Reshaping a nanobody against a Streptomyces IrrE-like protein

The target is an IrrE N-terminal-like domain-containing protein from Streptomyces, possibly a single domain of it: MNAYDPEAEIDAIGVPICYLPLRDSLAAWDAERRKVYCSEGLGPIHKRCALAHELAHIALGDHRCAYGGTTNVATFAQERTAELWAARRLISVVELAIAYDSGLPDSILARQLGVTPRIYRARLIAEKEDEQRWLGP

The starting binder is a nanobody, numbered sequentially along its chain: EVQLVESGGGVVQPGGSLRLSCAASGSISSAYMVAWYRQAPGKQRELVALIDSEGELWSADSVKGRFTISRVNAKDTVYLQMNSLRPEDTALYYCYMDDDDVRDDDAYWGQGTLVTVSS

This is the structural model for those sequences.
């Protein structure tokens, strides 16, 4: 698979990835220590999606709640924004168009694109948001 | 790790019906989707019918209206009801499952059950 590789991108920006058993998440970003933590033993698709999500937090300048946090609403908004960002990076507009033209069900398309169904659905949401952004408030 | 075992295949006349069953060795309630594929001799395996985790159904145009997939999570079993069978439906039918296990990105395949539609 020569698709987008978030592990390589994280490495290219000089951020180490520490693999260890994580209890409550698949991956995490620690802005203070400038480290990504990733659960060991993840399958390739889940690892790819999890690392893209953490890269989103890096790109967006987010911090983990462990630093005293924001409100629960702000935390949910940050995670939603990161998920949509990651989905856009994992699935290009061209890849999405080709997948949509196939007529196959979403769960099959997600596997073909090397993402989870959750990420595929997030990509569809991101596409709708991009279209609607030009239509008004 | 899940194992899938298909049954219910056989020989049937055109216009007849068969019901295929797929028994899973583990829970299918968390699967992203379960599906039936088929492979006729000399041809590539093709998706026939699918039901996803939200209960949405999909079927190939060649079988639409004739084949119905269903699942009974309490029995860890997937079914394919095949009606109005045609000779071109003759194939080895495989059960397929893609589960929600972060440790295992592999899909699970059964070994197949043969359906032959002939006079």
């Amino acid at each position: 698979m020569n698709a987008y590789d978030p592990e390589a991108e994280i490495d290219a920006i000089g951020v180490p990835i520490c693999y260890l058993p994580l209890r409550d998440s698949l991956a995490a970003w620690d802005a203070e220590r400038r480290k990504v933590y990733c659960s060991e033993g993840l399958g390739p698709i889940h690892k790819r999606c999890a690392l893209a999500h953490e890269l989103a937090h890096i790109a967006l300048g987010d911090h983990r709640c462990a630093y005293g946090g924001t409100t629960n609403v702000a935390t949910f908004a940050q995670e939603r924004t990161a998920e949509l960002w990651a989905a856009r990076r994992l699935i290009s507009v061209v890849e999405l168009a080709i997948a949509y033209d196939s007529g196959l069900p979403d769960s099959i398309l997600a596997r073909q694109l090397g993402v989870t169904p959750r990420i595929y659905r997030a990509r569809l949401i991101a596409e709708k948001e991009d279209e609607q952004r030009w239509l008004g408030p | 790790e899940v194992q899938l075992v298909e049954s219910g295949g056989g020989v049937v006349q055109p216009g007849g019906s068969l019901r295929l069953s797929c028994a899973a060795s583990g829970s299918i309630s968390s699967a992203y989707m379960v599906a039936w594929y088929r492979q006729a001799p000399g041809k590539q395996r093709e998706l026939v019918a699918l039901i996803d985790s939200e209960g949405e159904l999909w079927s190939a145009d060649s079988v639409k209206g004739r084949f119905t997939i269903s699942r009974v999570n309490a029995k860890d079993t997937v079914y394919l009801q095949m009606n109005s069978l045609r000779p071109e439906d003759t194939a080895l039918y495989y059960c397929y499952m893609d589960d929600d296990d972060v440790r295992d990105d592999d899909a699970y395949w059964g070994q197949g059950t043969l359906v032959t539609v002939s006079s």

The site has two parts. The target's Pro44, Ile45 and His46 begin a helix, where the binder's CDR3 loop settles. The target's stretch from Gly103 to Pro117 meets all three CDRs and the framework's Leu47. All structures and outcomes here are computed, not measured. Each design makes replacements in the running best binder and is compared with it.

The first design changes methionine 33 to alanine and aspartate 100 to leucine, and the modelled interface improves. In CDR1, Ala33 gives up most of methionine's packing on the target's Ser107 and Ile108, while the binder's Tyr96 now rests on Ile108. In CDR3, Leu100 only grazes the target's His46, as aspartate did. These contacts do not reveal which replacement helps. Both are carried forward.

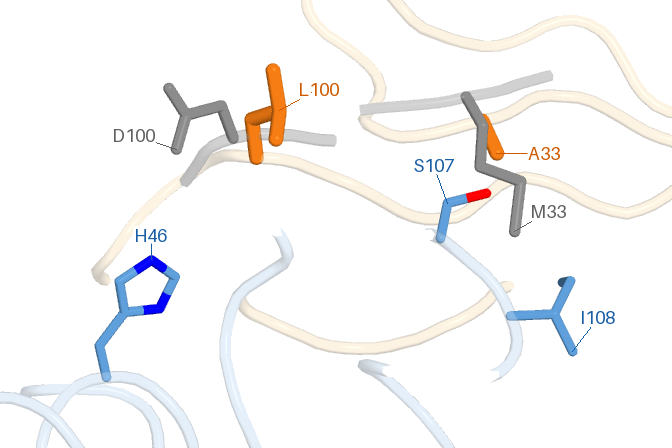
Aspartate 100 to leucine and methionine 33 to alanine near the target's His46, Ser107 and Ile108, with old side chains gray, new ones orange and target residues blue. Each close-up shows one of several predicted models, with close polar atoms joined by dashes; the text counts only contacts that most of the models share.

Changing aspartate 98 to tryptophan and valine 102 to tyrosine, both in CDR3, is predicted to be harmless. Trp98 trades a salt bridge with the target's Arg111 for packing against Ala110, Arg111 and Pro117. Tyr102 keeps the backbone hydrogen bond to the target's Gly43 and adds contact with Leu42. Extra packing may offset the lost charge pair, but the running best stays.

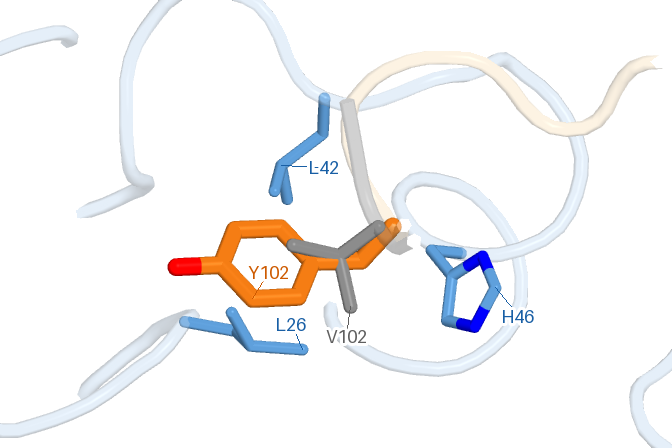
Valine 102 to tyrosine beside the target's Leu26, Leu42 and His46.

With aspartate 105 to serine and aspartate 106 to glutamate, the modelled interface is about unchanged, and neither is kept. In CDR3, Asp105 hydrogen-bonds to the target's His46 side chain and to the backbone of Ile45 and His46. Ser105 loses the His46 bonds but holds the one to Ile45. A helix's first turn exposes backbone NH groups, and a hydroxyl may be enough to cap it. Position 106 only brushes the target's Arg111 either way.

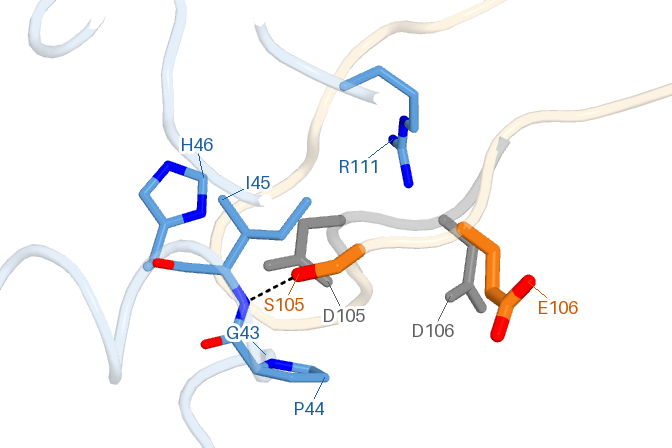
Aspartate 105 to serine and aspartate 106 to glutamate, with the target's Gly43 to His46 and Arg111.

Replacing tyrosine 96 with asparagine and aspartate 105 with proline is computed to be strongly unfavorable. The binder no longer has a reliable placement. Asparagine lacks the ring that lay on the target's Ile108, and proline has no side-chain oxygen to cap the helix. Either loss could be responsible.

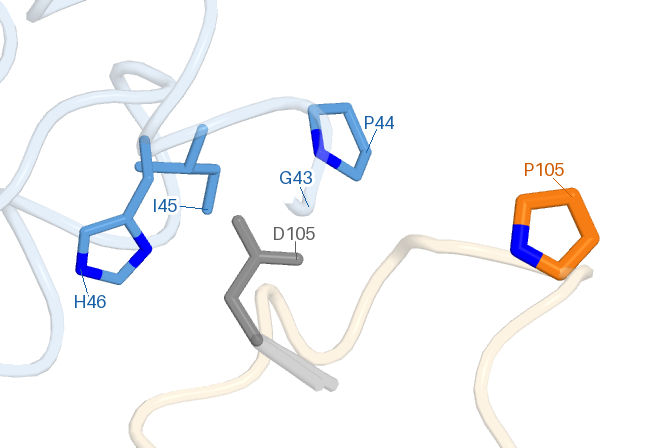
Aspartate 105 to proline, laid onto the earlier design's pose, by the target's Gly43 to His46.

The next design takes leucine 100 to isoleucine and alanine 107 to phenylalanine, and the modelled interface deteriorates. Ile100 loses its light touch on the target's His46, while Phe107, in CDR3, hardly reaches the target's Arg111 despite its size. The binder's Tyr96 also leaves the target's Ile108. Branching or bulk may disturb the loop.

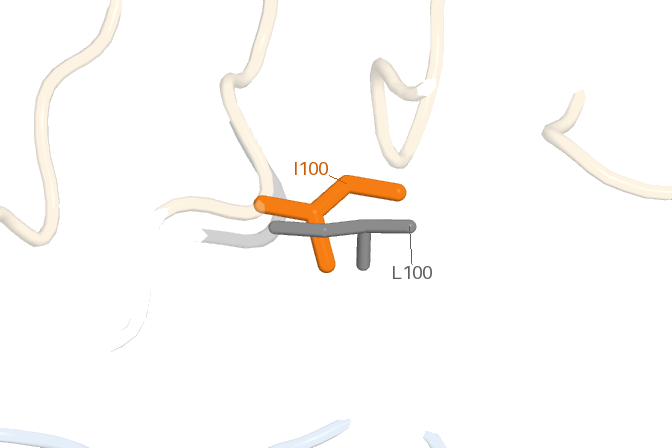
Leucine 100 to isoleucine, with no target residue close enough to draw.

Valine 102 to isoleucine with alanine 107 to glycine is predicted to be harmful. Ile102 retains valine's contacts and adds the target's Leu42, Gly107 stays marginal, and Tyr96 again loses the target's Ile108. Glycine might loosen CDR3, but the contacts give no clear explanation.

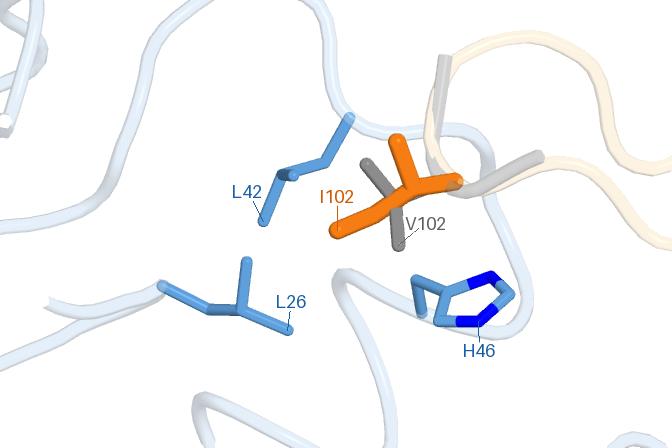
Valine 102 to isoleucine among the target's Leu26, Leu42 and His46.

Leucine 50 to methionine with arginine 103 to asparagine is computed to be neutral and is not kept. In CDR2, Met50 covers the target's Pro105 and Ile108 as leucine did, a natural role for either nonpolar chain. In CDR3, Asn103 loses arginine's hydrogen bonds to the target's Ser39 and Glu40 backbone, so those appear dispensable. Tyr96 parts from the target's Ile108 here too, so that loss need not be costly.

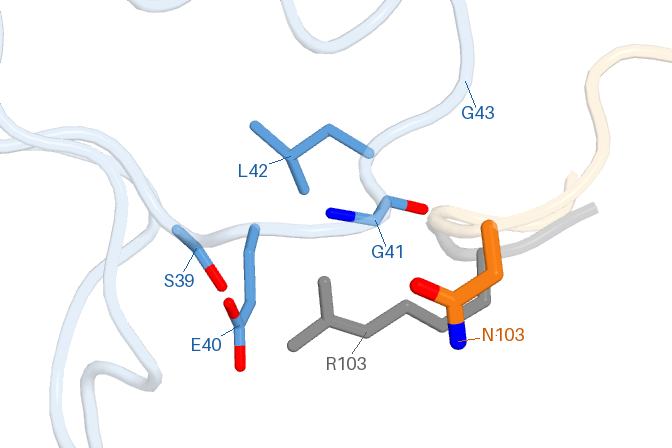
Arginine 103 to asparagine along the target's Ser39 to Gly43.

When tyrosine 96 becomes threonine and aspartate 105 becomes alanine, the modelled interface deteriorates sharply. No dependable pose emerges. Threonine offers the target's Ile108 much less surface, and alanine lacks the oxygen that let serine bond to the target's Ile45. Because the same two positions change together again, their effects remain entangled.

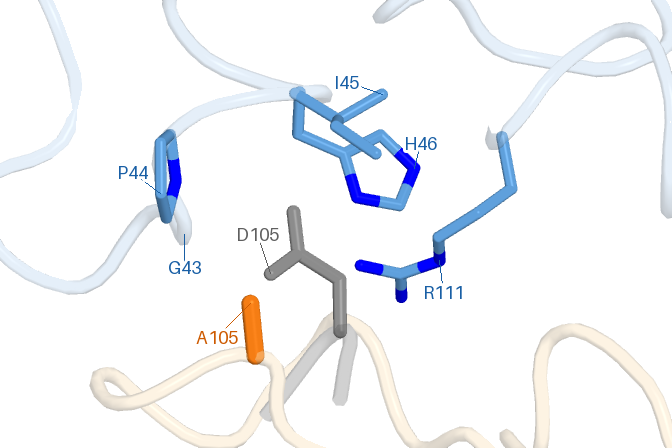
Aspartate 105 to alanine, with the target's Gly43 to His46 and Arg111.

Changing tyrosine 32 to valine and aspartate 98 to glycine is predicted to be very harmful. The binder's position becomes uncertain. In CDR1, Tyr32 had rested on the target's Pro117, while Asp98 paired with the target's Arg111. Unlike tryptophan, glycine offers nothing in exchange for that salt bridge, though the shorter Val32 may also contribute.

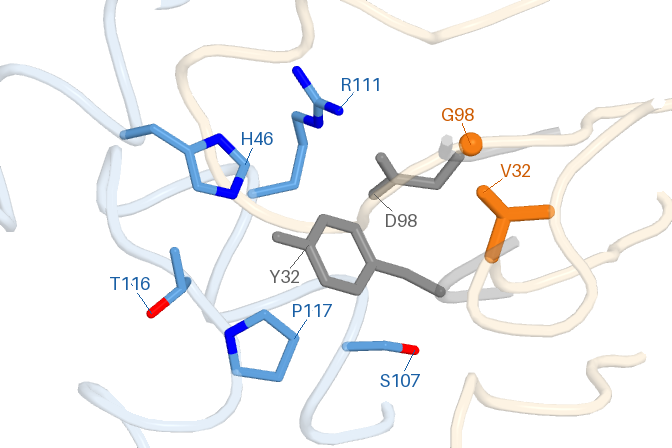
Tyrosine 32 to valine and aspartate 98 to glycine, laid onto the earlier design's pose, near the target's His46, Arg111 and Pro117.

Leucine 100 to valine with aspartate 105 to leucine is computed to be highly unfavorable. Val100 still skims the target's His46, but Leu105 makes no lasting contact with the target. Leucine is close to aspartate in size yet cannot accept hydrogen bonds from the helix backbone, making position 105 the likelier cause.

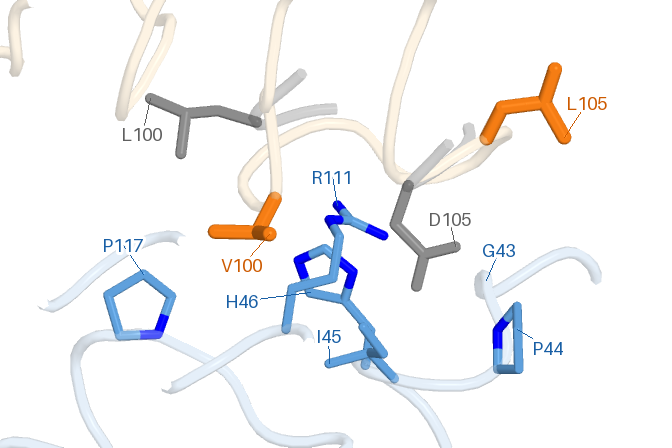
Aspartate 105 to leucine and leucine 100 to valine, with the target's Gly43 to His46, Arg111 and Pro117.

Tyrosine 32 to glutamate with aspartate 105 to glutamate is predicted to be helpful. Glu32 still lies against the target's Pro117, so that contact needs no aromatic ring. Glu105 preserves aspartate's hydrogen bonds and adds packing on the target's His46. Leu100 now nestles against the target's Ile45, His46 and Pro117. The longer acid may seat the loop better, although neither replacement is tested alone. This becomes the running best.

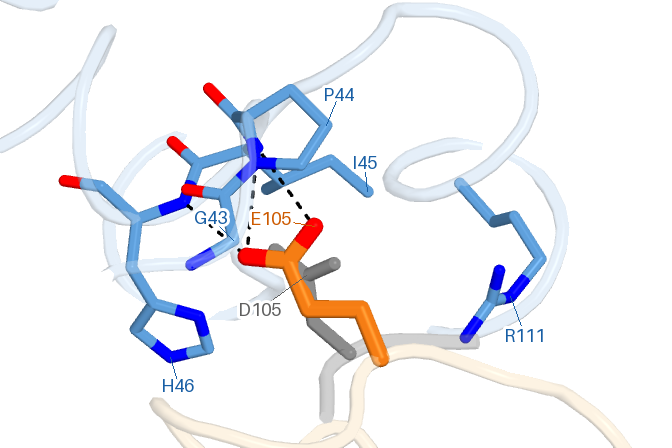
Aspartate 105 to glutamate, with the target's Gly43 to His46 and Arg111.

With aspartate 98 to phenylalanine, leucine 100 to valine and arginine 103 to lysine, the modelled interface deteriorates. The binder shifts as Phe98 exchanges the salt bridge for packing on the target's Ser107, Ile108 and Arg111. Val100 moves off the target's His46 toward Arg111 and Thr116, and Lys103 makes little contact. Val102 loses its backbone bond to the target's Gly43. New contacts, including a salt bridge from the binder's Glu54 to the target's Arg121, apparently fail to compensate.

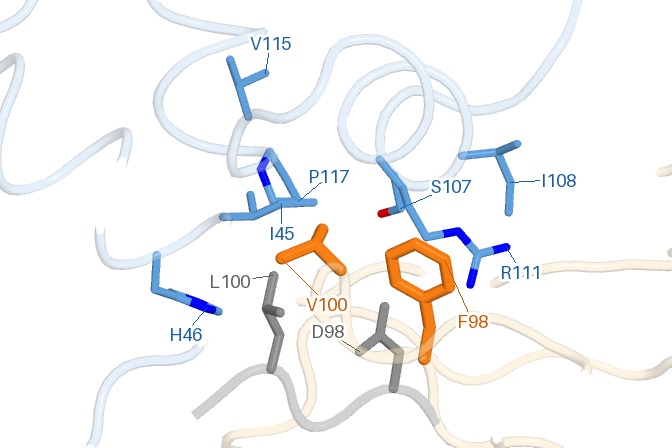
Leucine 100 to valine and aspartate 98 to phenylalanine, with the old binder laid onto the new pose, near the target's Ile45, His46, Ile108, Arg111 and Pro117.

Alanine 33 to valine with valine 102 to isoleucine is predicted to be harmless, and the running best stands. Val33 only brushes the target's Ser107 and Ile108. Ile102 loses the target's Leu26 but retains His46 and the bond to Gly43. This tolerance hints that Gly107 was the problem in the earlier Ile102 design, although the background differs.

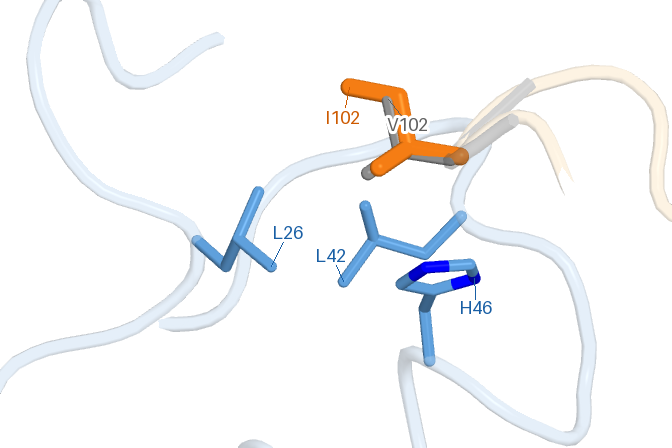
Valine 102 to isoleucine near the target's Leu26, Leu42 and His46.

Replacing leucine 50 with tyrosine and leucine 100 with asparagine is computed to be unfavorable. Tyr50 keeps the packing on the target's Pro105 and Ile108 and adds a hydrogen bond to Ser107. Asn100, however, withdraws from the target's Ile45 and Pro117 and scarcely meets His46. A polar amide probably suits this largely nonpolar patch poorly, though the bulk of Tyr50 could also cost something.

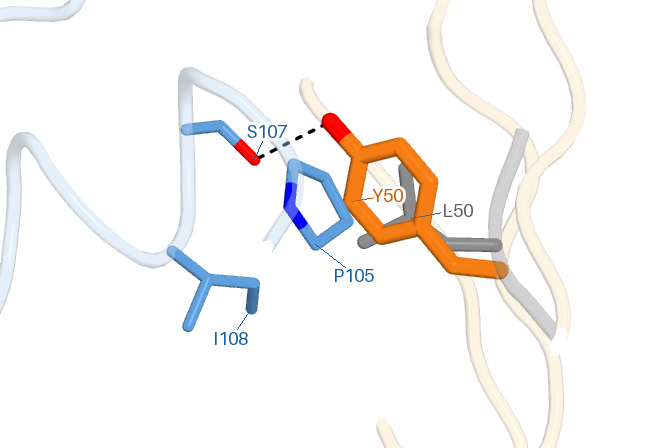
Leucine 50 to tyrosine against the target's Pro105, Ser107 and Ile108.

With aspartate 99 to isoleucine, valine 102 to proline and alanine 107 to valine, all in CDR3, the modelled interface improves. Position 99 has no consistent target contact before or after. Pro102 keeps the packing on the target's Leu26 and His46 and the backbone bond to Gly43, and its ring may stiffen the loop. Val107 now packs against the target's Arg111. The binder's Glu54 pairs with the target's Arg121, and Arg103 bonds to the target's Ser39 and Glu40. The three replacements share the credit and are kept.

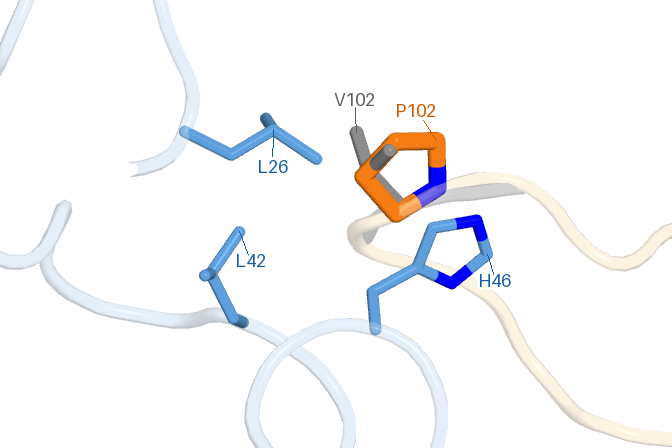
Valine 102 to proline beside the target's Leu26, Leu42 and His46.

That design is the overall best, with a confidently modelled interface predicted to be far better than the starting one: EVQLVESGGGVVQPGGSLRLSCAASGSISSAEAVAWYRQAPGKQRELVALIDSEGELWSADSVKGRFTISRVNAKDTVYLQMNSLRPEDTALYYCYMDILDPRDEDVYWGQGTLVTVSS

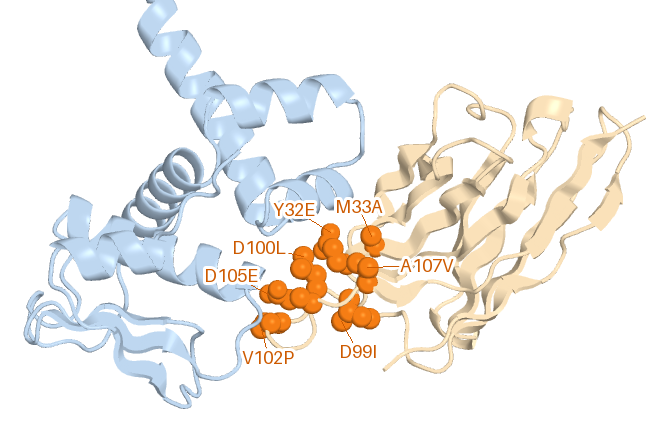
The final complex, with the target pale blue, the binder pale orange and side chains that differ from the start as orange spheres.

Against this target, the predictions favor a hydrogen-bond acceptor at binder position 105 to cap the target's helix at Ile45 and His46. Glutamate features in the best design, and aspartate and serine also serve. They favor leucine at 100 against the target's Ile45 and Pro117, and a backbone bond from 102 to the target's Gly43, with proline among several side chains tolerated there. Around the target's Arg111, the best design places aspartate at 98 and valine at 107. The binder's Leu47, Leu50, Trp58 and Tyr96 supply nonpolar cover for the target's Pro105 and Ile108.

The predictions argue against nonpolar residues at 105, replacing Leu100, and glycine at 98 or 107. Shrinking Tyr96 is also suspect. Each of these warnings rests on replacements made in combination.